Side-chain replacements in a minibinder for odorant binding protein 53

The starting design was an 88-residue helical minibinder set against odorant binding protein 53 from Pentatominae. All structures and binding outcomes here came from computation, not experiment.

Target sequence: MQDYRVFVLLYVVFALFLNESYGAEDQVECNDPNSFRVLERCCNNIPDEELLTEEDKAAGLMCDQTVFGNRTAPLTNEERLELYECMDECFYKATQLLTADMKLNETALIAEYDTPLENFPQWKEPMAKAVKTCIEKNVVLDVKPEAKCKSGAYQFSNCFGVNLYLNCPPENRKMDDECTKAREILEKC

Starting design: VTLEELFEVLKNSGDFDDQYDFFKDLYDGYKNKSYTEDDLKDLFKDYLDNTDFGGDDDDDDDPDEFYMRRRAKLFFDVLLKEIKKEEE

Here is the predicted structure of the unmutated complex.
């Protein structure tokens, strides 16, 4: 009759093999900004310049100076998050993407990204889908109660960026093994 | 937005980024004709592909990656546009 210690040892060894297999291959995770760095490299010719007017660019520089100007101390990741939340809130306010009570203006967001891209028609539907997805996710719920800038502008920008890369048109996708694997993982999110 | 305003914003970002030196090199190389406009685009693409914008981290939940990449793209667009204006 076999010793029950042998059965226990076999279960432990089997569990270790399963853990090693899954853990070693899961570096790419949902909603992790570092994971979506891979997707940005894997998607060509995103028309970023054509999304922003000259007034938008000026607002971006003004908000950057206002929020980040004259910083002198090392910042924790929590302090950096606060600055980024306030930066994007400044930008959304300056470009009329917030309501008067500092909430995301869903109508304005839809209109901002529904602009025709005559030189990049393959990007219109991916952008519209990304906006719709991020409105439906209601990303303002991810803002912590203690946040200084609470509009959800930063969370919306990140959600849009992630979904834009996930919606990369087939003709713009790099098809190497790293990009294919990363896309398969992130699409299941 | 002028080139002076762009570089003033870049200088004022403090110690946690190095974007001033990169954009200064692009500008100087273009003005002295070491770089063409196509060279600037290639150098910027290489910068985005090879720069780790994250800070110190153990858990990789660094908020800098998306923000700093968007910021670099904005600065590059401003740089290209203002360089072309100066050639007029």
């Amino acid at each position: 009759m076999q010793d029950y210690r042998v059965f226990v040892l076999l279960y432990v060894v089997f569990a270790l093999f399963l853990n090693e297999s899954y853990g070693a291959e899961d570096q790419v995770e949902c909603n992790d900004p570092n994971s979506f760095r891979v997707l940005e490299r894997c998607c060509n010719n995103i028309p970023d310049e054509e999304l922003l007017t000259e007034e938008d660019k000026a607002a971006g520089l003004m908000c950057d100076q206002t929020v980040f100007g004259n910083r002198t101390a090392p910042l924790t990741n929590e302090e950096r998050l606060e600055l980024y939340e306030c930066m994007d809130e400044c930008f959304y306010k300056a470009t009329q993407l917030l309501t008067a009570d500092m909430k995301l203006n869903e109508t304005a967001l839809i209109a901002e990204y529904d602009t025709p891209l005559e030189n990049f028609p393959q990007w219109k539907e991916p952008m519209a889908k990304a906006v719709k997805t991020c409105i439906e996710k209601n990303v303002v719920l991810d803002v912590k109660p203690e946040a200084k800038c609470k509009s959800g502008a930063y969370q919306f920008s990140n959600c849009f960026g992630v979904n834009l890369y996930l919606n990369c048109p087939p003709e713009n996708r790099k098809m190497d093994d790293e990009c294919t694997k990363a896309r398969e993982i992130l699409e299941k999110c | 937005v002028t080139l002076e305003e762009l570089f003033e914003v870049l200088k004022n970002s403090g110690d946690f980024d190095d974007q001033y030196d990169f954009f200064k090199d692009l500008y100087d190389g273009y003005k002295n004709k070491s770089y063409t406009e196509d060279d600037l685009k290639d150098l910027f693409k290489d910068y985005l592909d090879n720069t780790d914008f994250g800070g110190d981290d153990d858990d990789d939940d660094d908020p800098d990656e998306f923000y700093m990449r968007r910021r670099a793209k904005l600065f590059f667009d401003v740089l290209l546009k203002e360089i072309k204006k100066e050639e007029e």

The binder's fourth helix made most of the contacts. Its Arg70 and Arg71 formed salt bridges with target Asp88 and Asp64, while its Leu74, Phe75 and Val78 covered the target helix around Lys57 and Leu61. The first helix and nearby loops added further contacts. This design served as the first baseline, the best design so far against which replacements were judged.

1. Replacing Asp60 with Glu, Phe66 with Met, Arg70 with Glu and Asp77 with Glu was predicted to diminish binding greatly. No reliable pose emerged. Binder Arg70 had paired with target Asp88, so reversing its charge plausibly turned attraction into repulsion, although the four replacements were not separated.

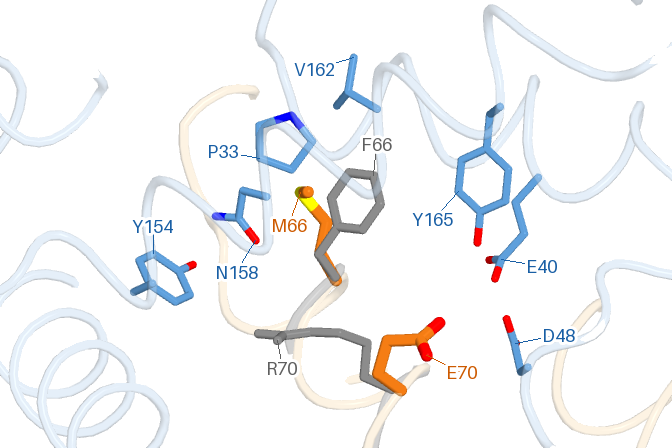
Phe66 to Met and Arg70 to Glu overlaid on the baseline pose, with old side chains gray, new ones orange, and target residues including Glu40, Asn158 and Tyr165 blue. The close-ups each come from a single predicted structure, whose polar contacts are dashed; the description keeps to bonds found in a majority of the models.

2. With Gly55 to Thr, Phe66 to Tyr, Tyr67 to Pro and Phe75 to Met, computed binding went down sharply. The binder's placement became uncertain. Its Tyr67 had rested against target Phe68, Tyr84 and Met87. Proline, which lacks a backbone amide hydrogen, may have distorted the fourth helix there, though the other replacements could have contributed.

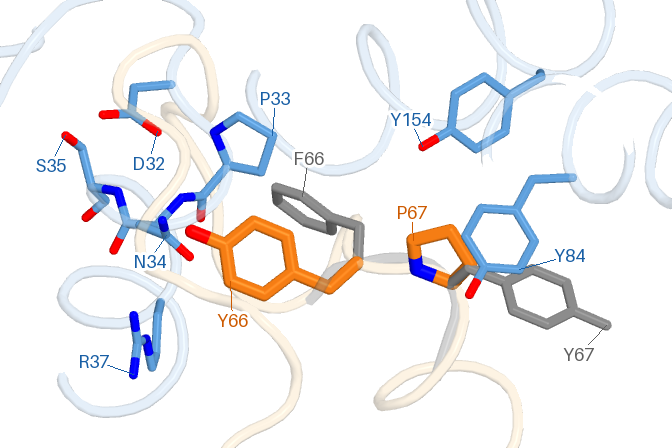
Tyr67 to Pro and Phe66 to Tyr overlaid on the baseline pose, near target Arg37, Tyr84 and Tyr154.

3. The combination of Asp57 to Asn, Phe75 to Tyr, Asp77 to Met and Val78 to Ser gave weaker predicted binding. Binder Tyr75 added a hydrogen bond to target Asp64, and Met77 removed a negative charge beside target Glu49. However, the small, polar Ser78 gave up most of valine's packing against target Lys57 and Leu61, perhaps outweighing those gains.

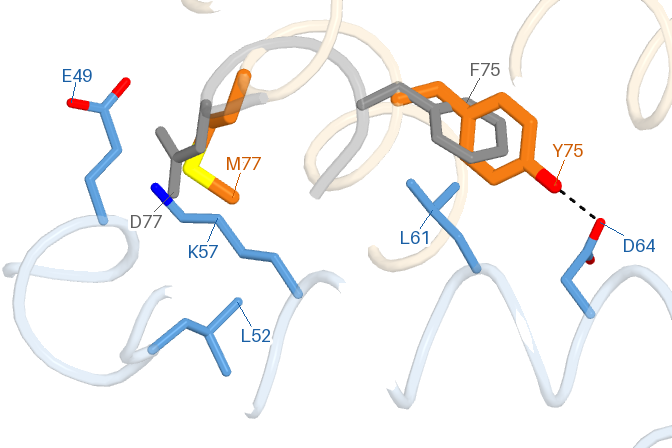
Asp77 to Met and Phe75 to Tyr, with target Glu49, Leu61 and Asp64.

4. Together, Asn12 to Ser, Asp61 to Val, Tyr67 to Asp and Val78 to Thr were predicted to be strongly deleterious. The model gave no dependable arrangement. Among several possible causes, binder Asp67 would have brought a negative charge close to target Asp64 and the nonpolar Phe68 and Met87.

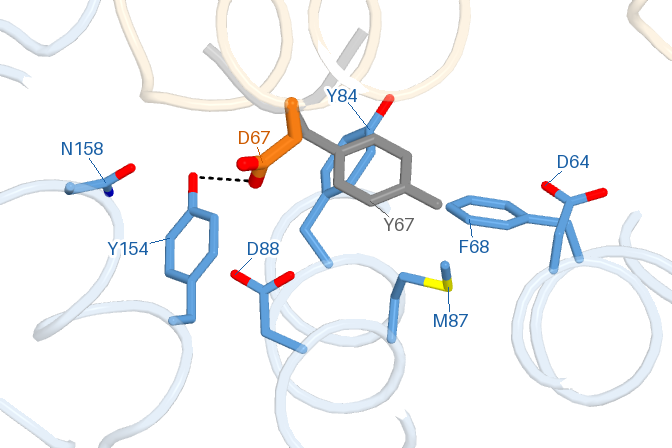
Tyr67 to Asp among target Asp64, Phe68, Met87 and Asp88.

5. Asp60 to Tyr left computed binding about the same. This binder loop residue exchanged a backbone hydrogen bond with target Asn34 for packing against Asp32 and Pro33, while binder Lys73 lost its salt bridge to target Asp48. The replacement was not kept.

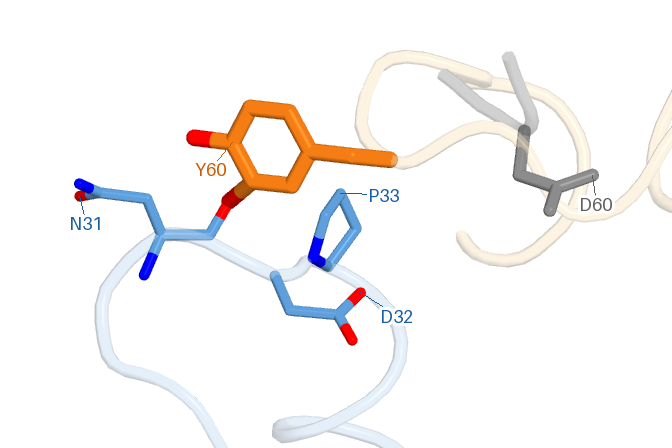
Asp60 to Tyr beside target Asn31, Asp32 and Pro33, with the old binder overlaid on the new pose.

6. On its own, Phe66 to Tyr was predicted to be neutral. The ring, on the fourth helix, still met target Phe36 but no longer Asn158 or Gly161. The added hydroxyl seemed tolerable, so this replacement alone was unlikely to explain design 2. The baseline stood.

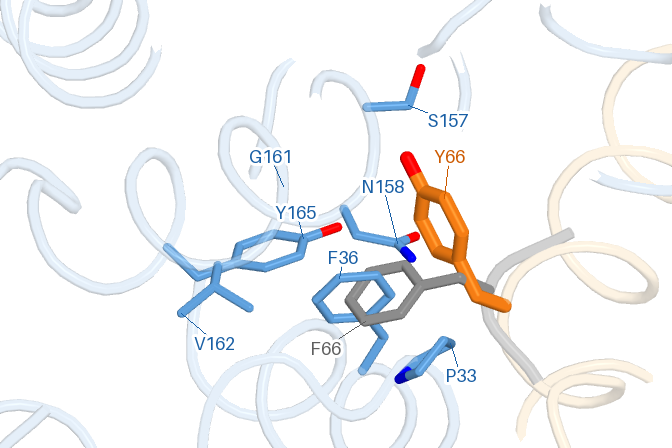
Phe66 to Tyr, with target Phe36, Asn158 and Gly161.

7. Predicted binding was essentially unchanged by Phe16 to Tyr. In the loop after the first helix, the new ring retained contact with target Phe68 and also reached Ala73. The extra contact brought no evident advantage, and phenylalanine stayed.

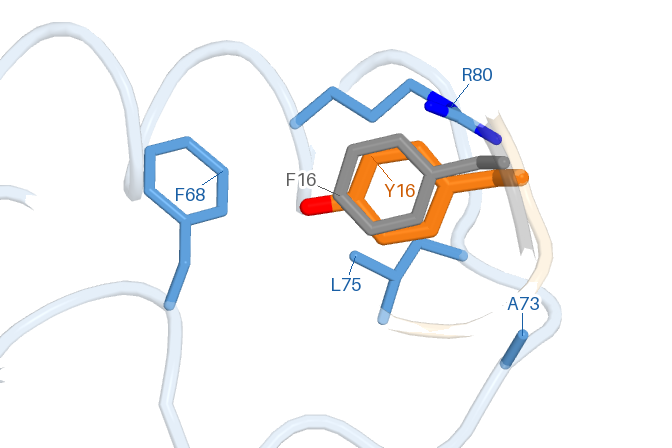
Phe16 to Tyr near target Phe68, Ala73 and Leu75.

8. Glu8 to Asp made no appreciable difference to computed binding. The first-helix glutamate had only grazed target Gln65, and the shorter aspartate kept the charge without any persistent contact. The starting design remained the baseline.

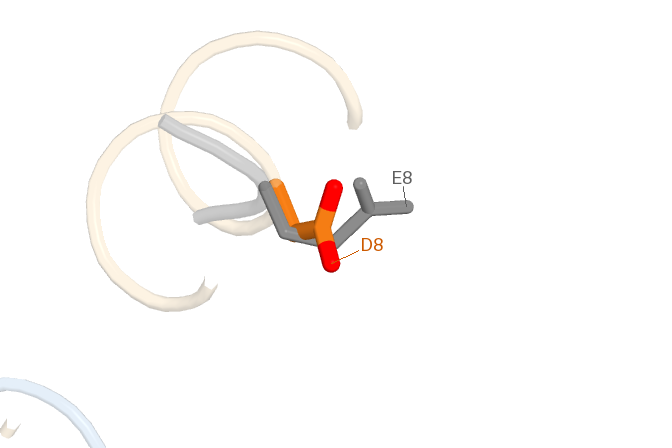
Glu8 to Asp, with no target residue near enough to draw.

9. Arg70 to His was predicted to diminish binding. Arginine had formed a salt bridge with target Asp88 and a hydrogen bond with Ser157. Histidine, shorter and mostly uncharged, probably could not do the same, although the pose was too uncertain to show its contacts.

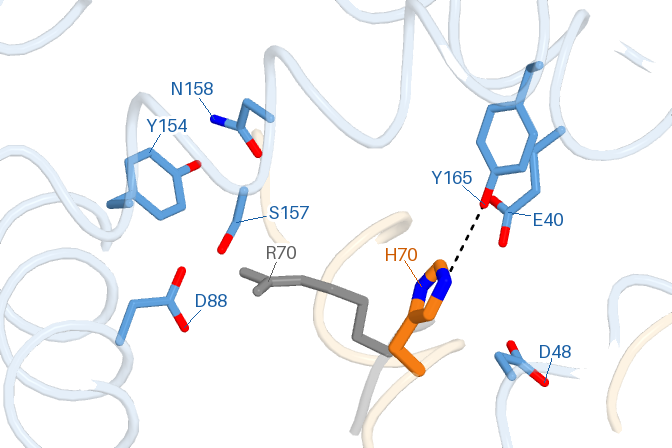
Arg70 to His, with target Asp88, Ser157 and Asn158.

10. After Tyr67 to Ile, computed binding went down. No trustworthy pose remained to compare with tyrosine's packing against target Phe68, Tyr84 and Met87. Isoleucine branches close to the backbone and may have fitted this helical site poorly despite being hydrophobic.

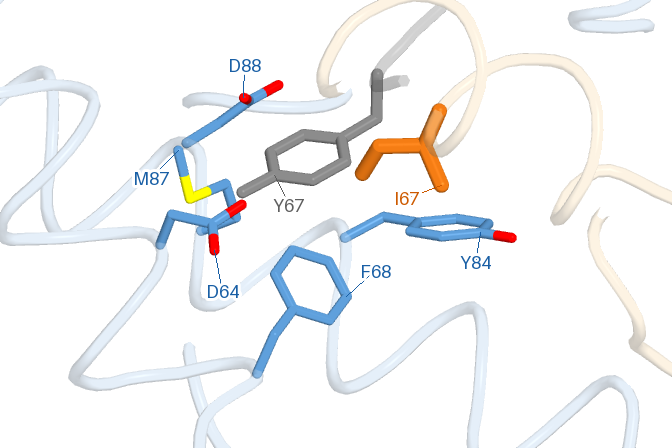
Tyr67 to Ile among target Phe68, Tyr84 and Met87.

11. Tyr67 to Ala was predicted to boost binding greatly. Alanine gave up tyrosine's hydrogen bond to target Asp64 and sat against target Tyr84 and Tyr154. Binder Asp15 gained a hydrogen bond to target Tyr84 and took over a salt bridge with target Arg80 from the binder's own Asp64. A small, helix-favoring residue may have let the surfaces settle together as proline, aspartate and isoleucine could not. This design became the baseline.

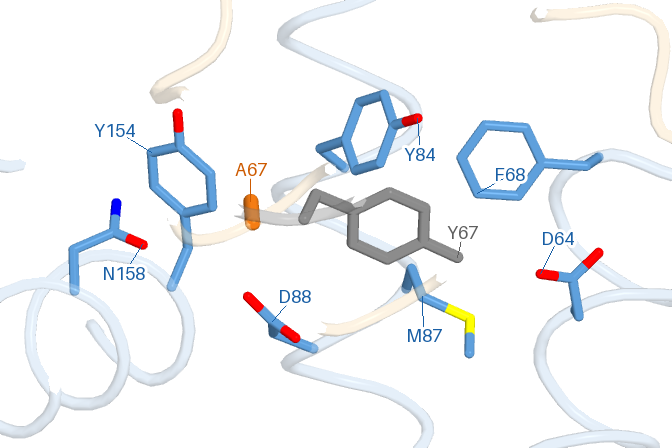
Tyr67 to Ala, with target Asp64, Tyr84 and Tyr154.

12. Predicted binding was stronger with Leu74 to Phe. In the baseline, leucine had packed only against target Gly60, whereas phenylalanine also reached Leu52, Lys57 and Leu61. The ring plausibly filled space left by glycine's lack of a side chain. The binder shifted, and its Asp62 paired with target Arg80 as its Asp15 let go. Phe74 was carried forward with Ala67.

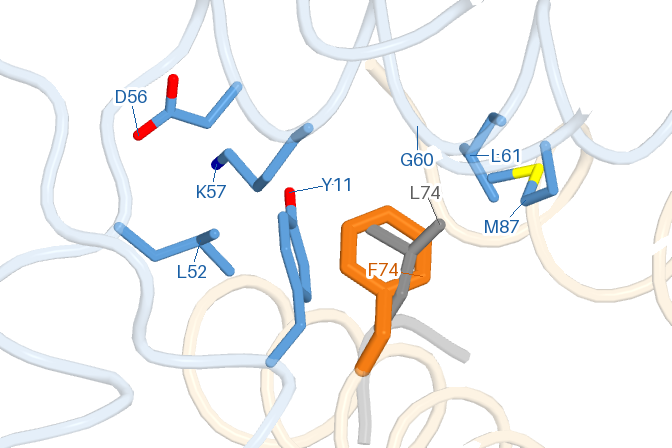
Leu74 to Phe among target Leu52, Lys57, Gly60 and Leu61.

13. A design combining Pro63 to Trp, Phe66 to Asn, Arg70 to Trp and Lys84 to Asn had much weaker predicted binding. The binder moved, and its Trp70 lay against target Val13 and Phe14. Salt bridges from binder Arg70 to target Asp88 and binder Lys84 to target Glu49 disappeared. The result agreed with design 9, without isolating the loss of arginine as the cause.

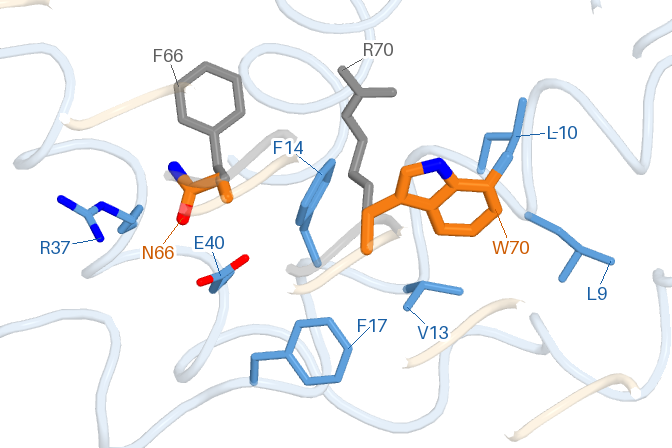
Arg70 to Trp and Phe66 to Asn, with target Val13, Phe14 and Arg37.

14. Lys41 to Arg, Tyr47 to Phe, Pro63 to Val and Asp77 to Leu were jointly predicted to be beneficial. Binder Leu77 still lay against target Asp48 and Glu49, but without aspartate's like charge, and Arg41 on the third helix formed a salt bridge with that same glutamate. Binder Phe47 made no lasting contact, and Val63 merely brushed target Tyr154. Better charge matching was a reasonable explanation, though no single replacement could be credited. All four entered the baseline.

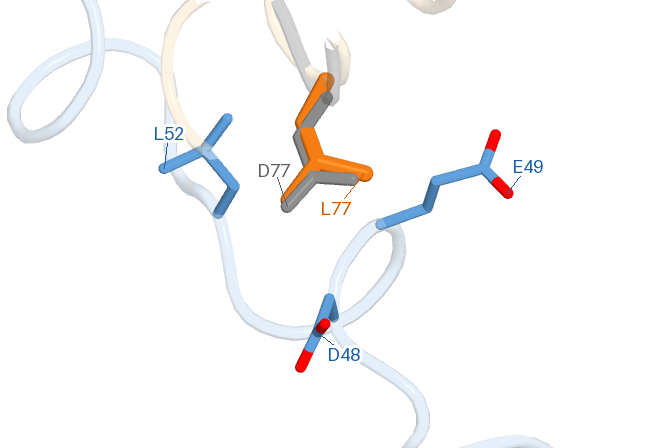
Asp77 to Leu beside target Asp48, Glu49 and Leu52.

15. With Gly14 to Pro, Leu43 to Ile, Phe66 to Ala and Met68 to Asn, computed binding went down. Binder Pro14 added loop packing but lost glycine's backbone hydrogen bond to target Phe68. Binder Ala66 touched target Phe36 instead of Val162 and Tyr165. Either loss might have outweighed the new hydrogen bond from binder Asn68 to target Tyr84, and the baseline was retained.

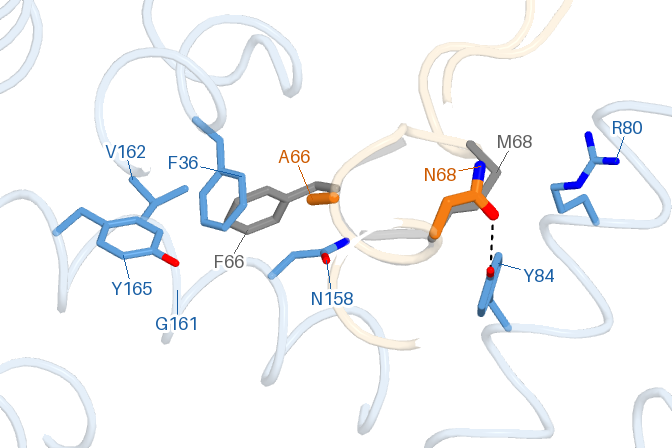
Phe66 to Ala and Met68 to Asn, with target Phe36, Tyr84, Val162 and Tyr165.

16. The replacements Glu8 to Leu, Phe53 to Trp, Arg69 to Gly and Phe74 to Gln were predicted to diminish binding markedly. In a shifted pose, binder Gln74 kept only target Gly60 among the ring's former partners, and Gly69 lost arginine's salt bridge to target Glu40. Reduced packing and a helix loosened by glycine could both have contributed.

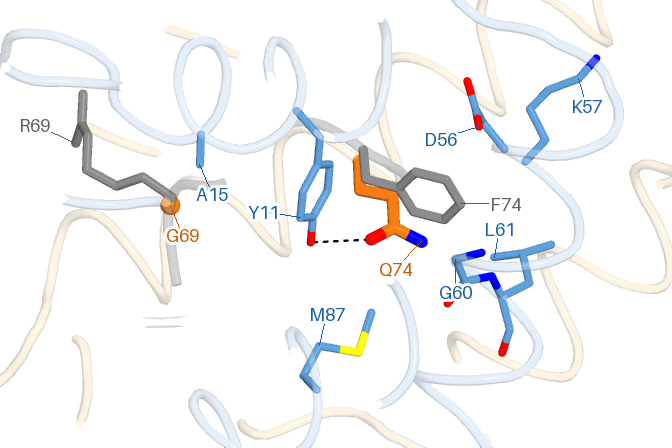
Phe74 to Gln and Arg69 to Gly, with target Lys57, Gly60 and Leu61.

The best overall was design 14, which carried Lys41 to Arg, Tyr47 to Phe, Pro63 to Val, Tyr67 to Ala, Leu74 to Phe and Asp77 to Leu. Its interface was modelled with confidence, and its predicted binding was far stronger than that of the starting design.

Final design: VTLEELFEVLKNSGDFDDQYDFFKDLYDGYKNKSYTEDDLRDLFKDFLDNTDFGGDDDDDDDVDEFAMRRRAKFFFLVLLKEIKKEEE

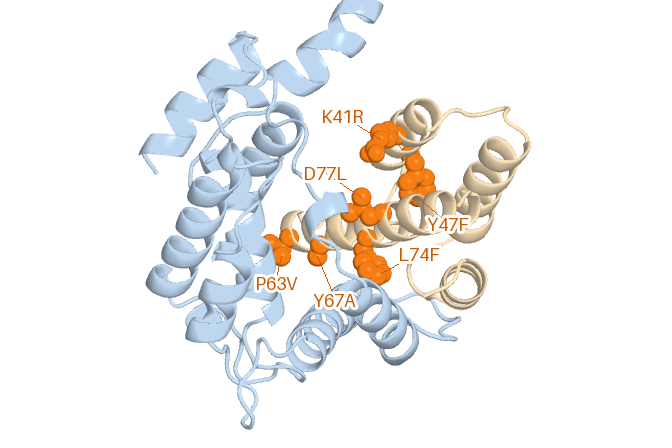
The final complex, with the target pale blue, the binder pale orange and side chains that differ from the start as orange spheres.

For this target, the predictions favored an interface carried by the binder's fourth helix. Single replacements gave the clearest support: a small alanine at position 67 near target Tyr154, a long, positive arginine at 70 for target Asp88, and an aromatic phenylalanine at 74 over target Gly60 and its neighbors. Grouped replacements suggested, less firmly, an aromatic ring at binder position 66, a nonpolar side chain at 78, and an uncharged residue at 77 with arginine at 41 facing the target's acidic Asp48 and Glu49 patch. The predictions disfavored isoleucine at binder position 67 and the loss of Arg70. Proline or aspartate at 67, glycine at 69 and glutamine at 74 also looked best avoided, although each appeared only alongside other replacements.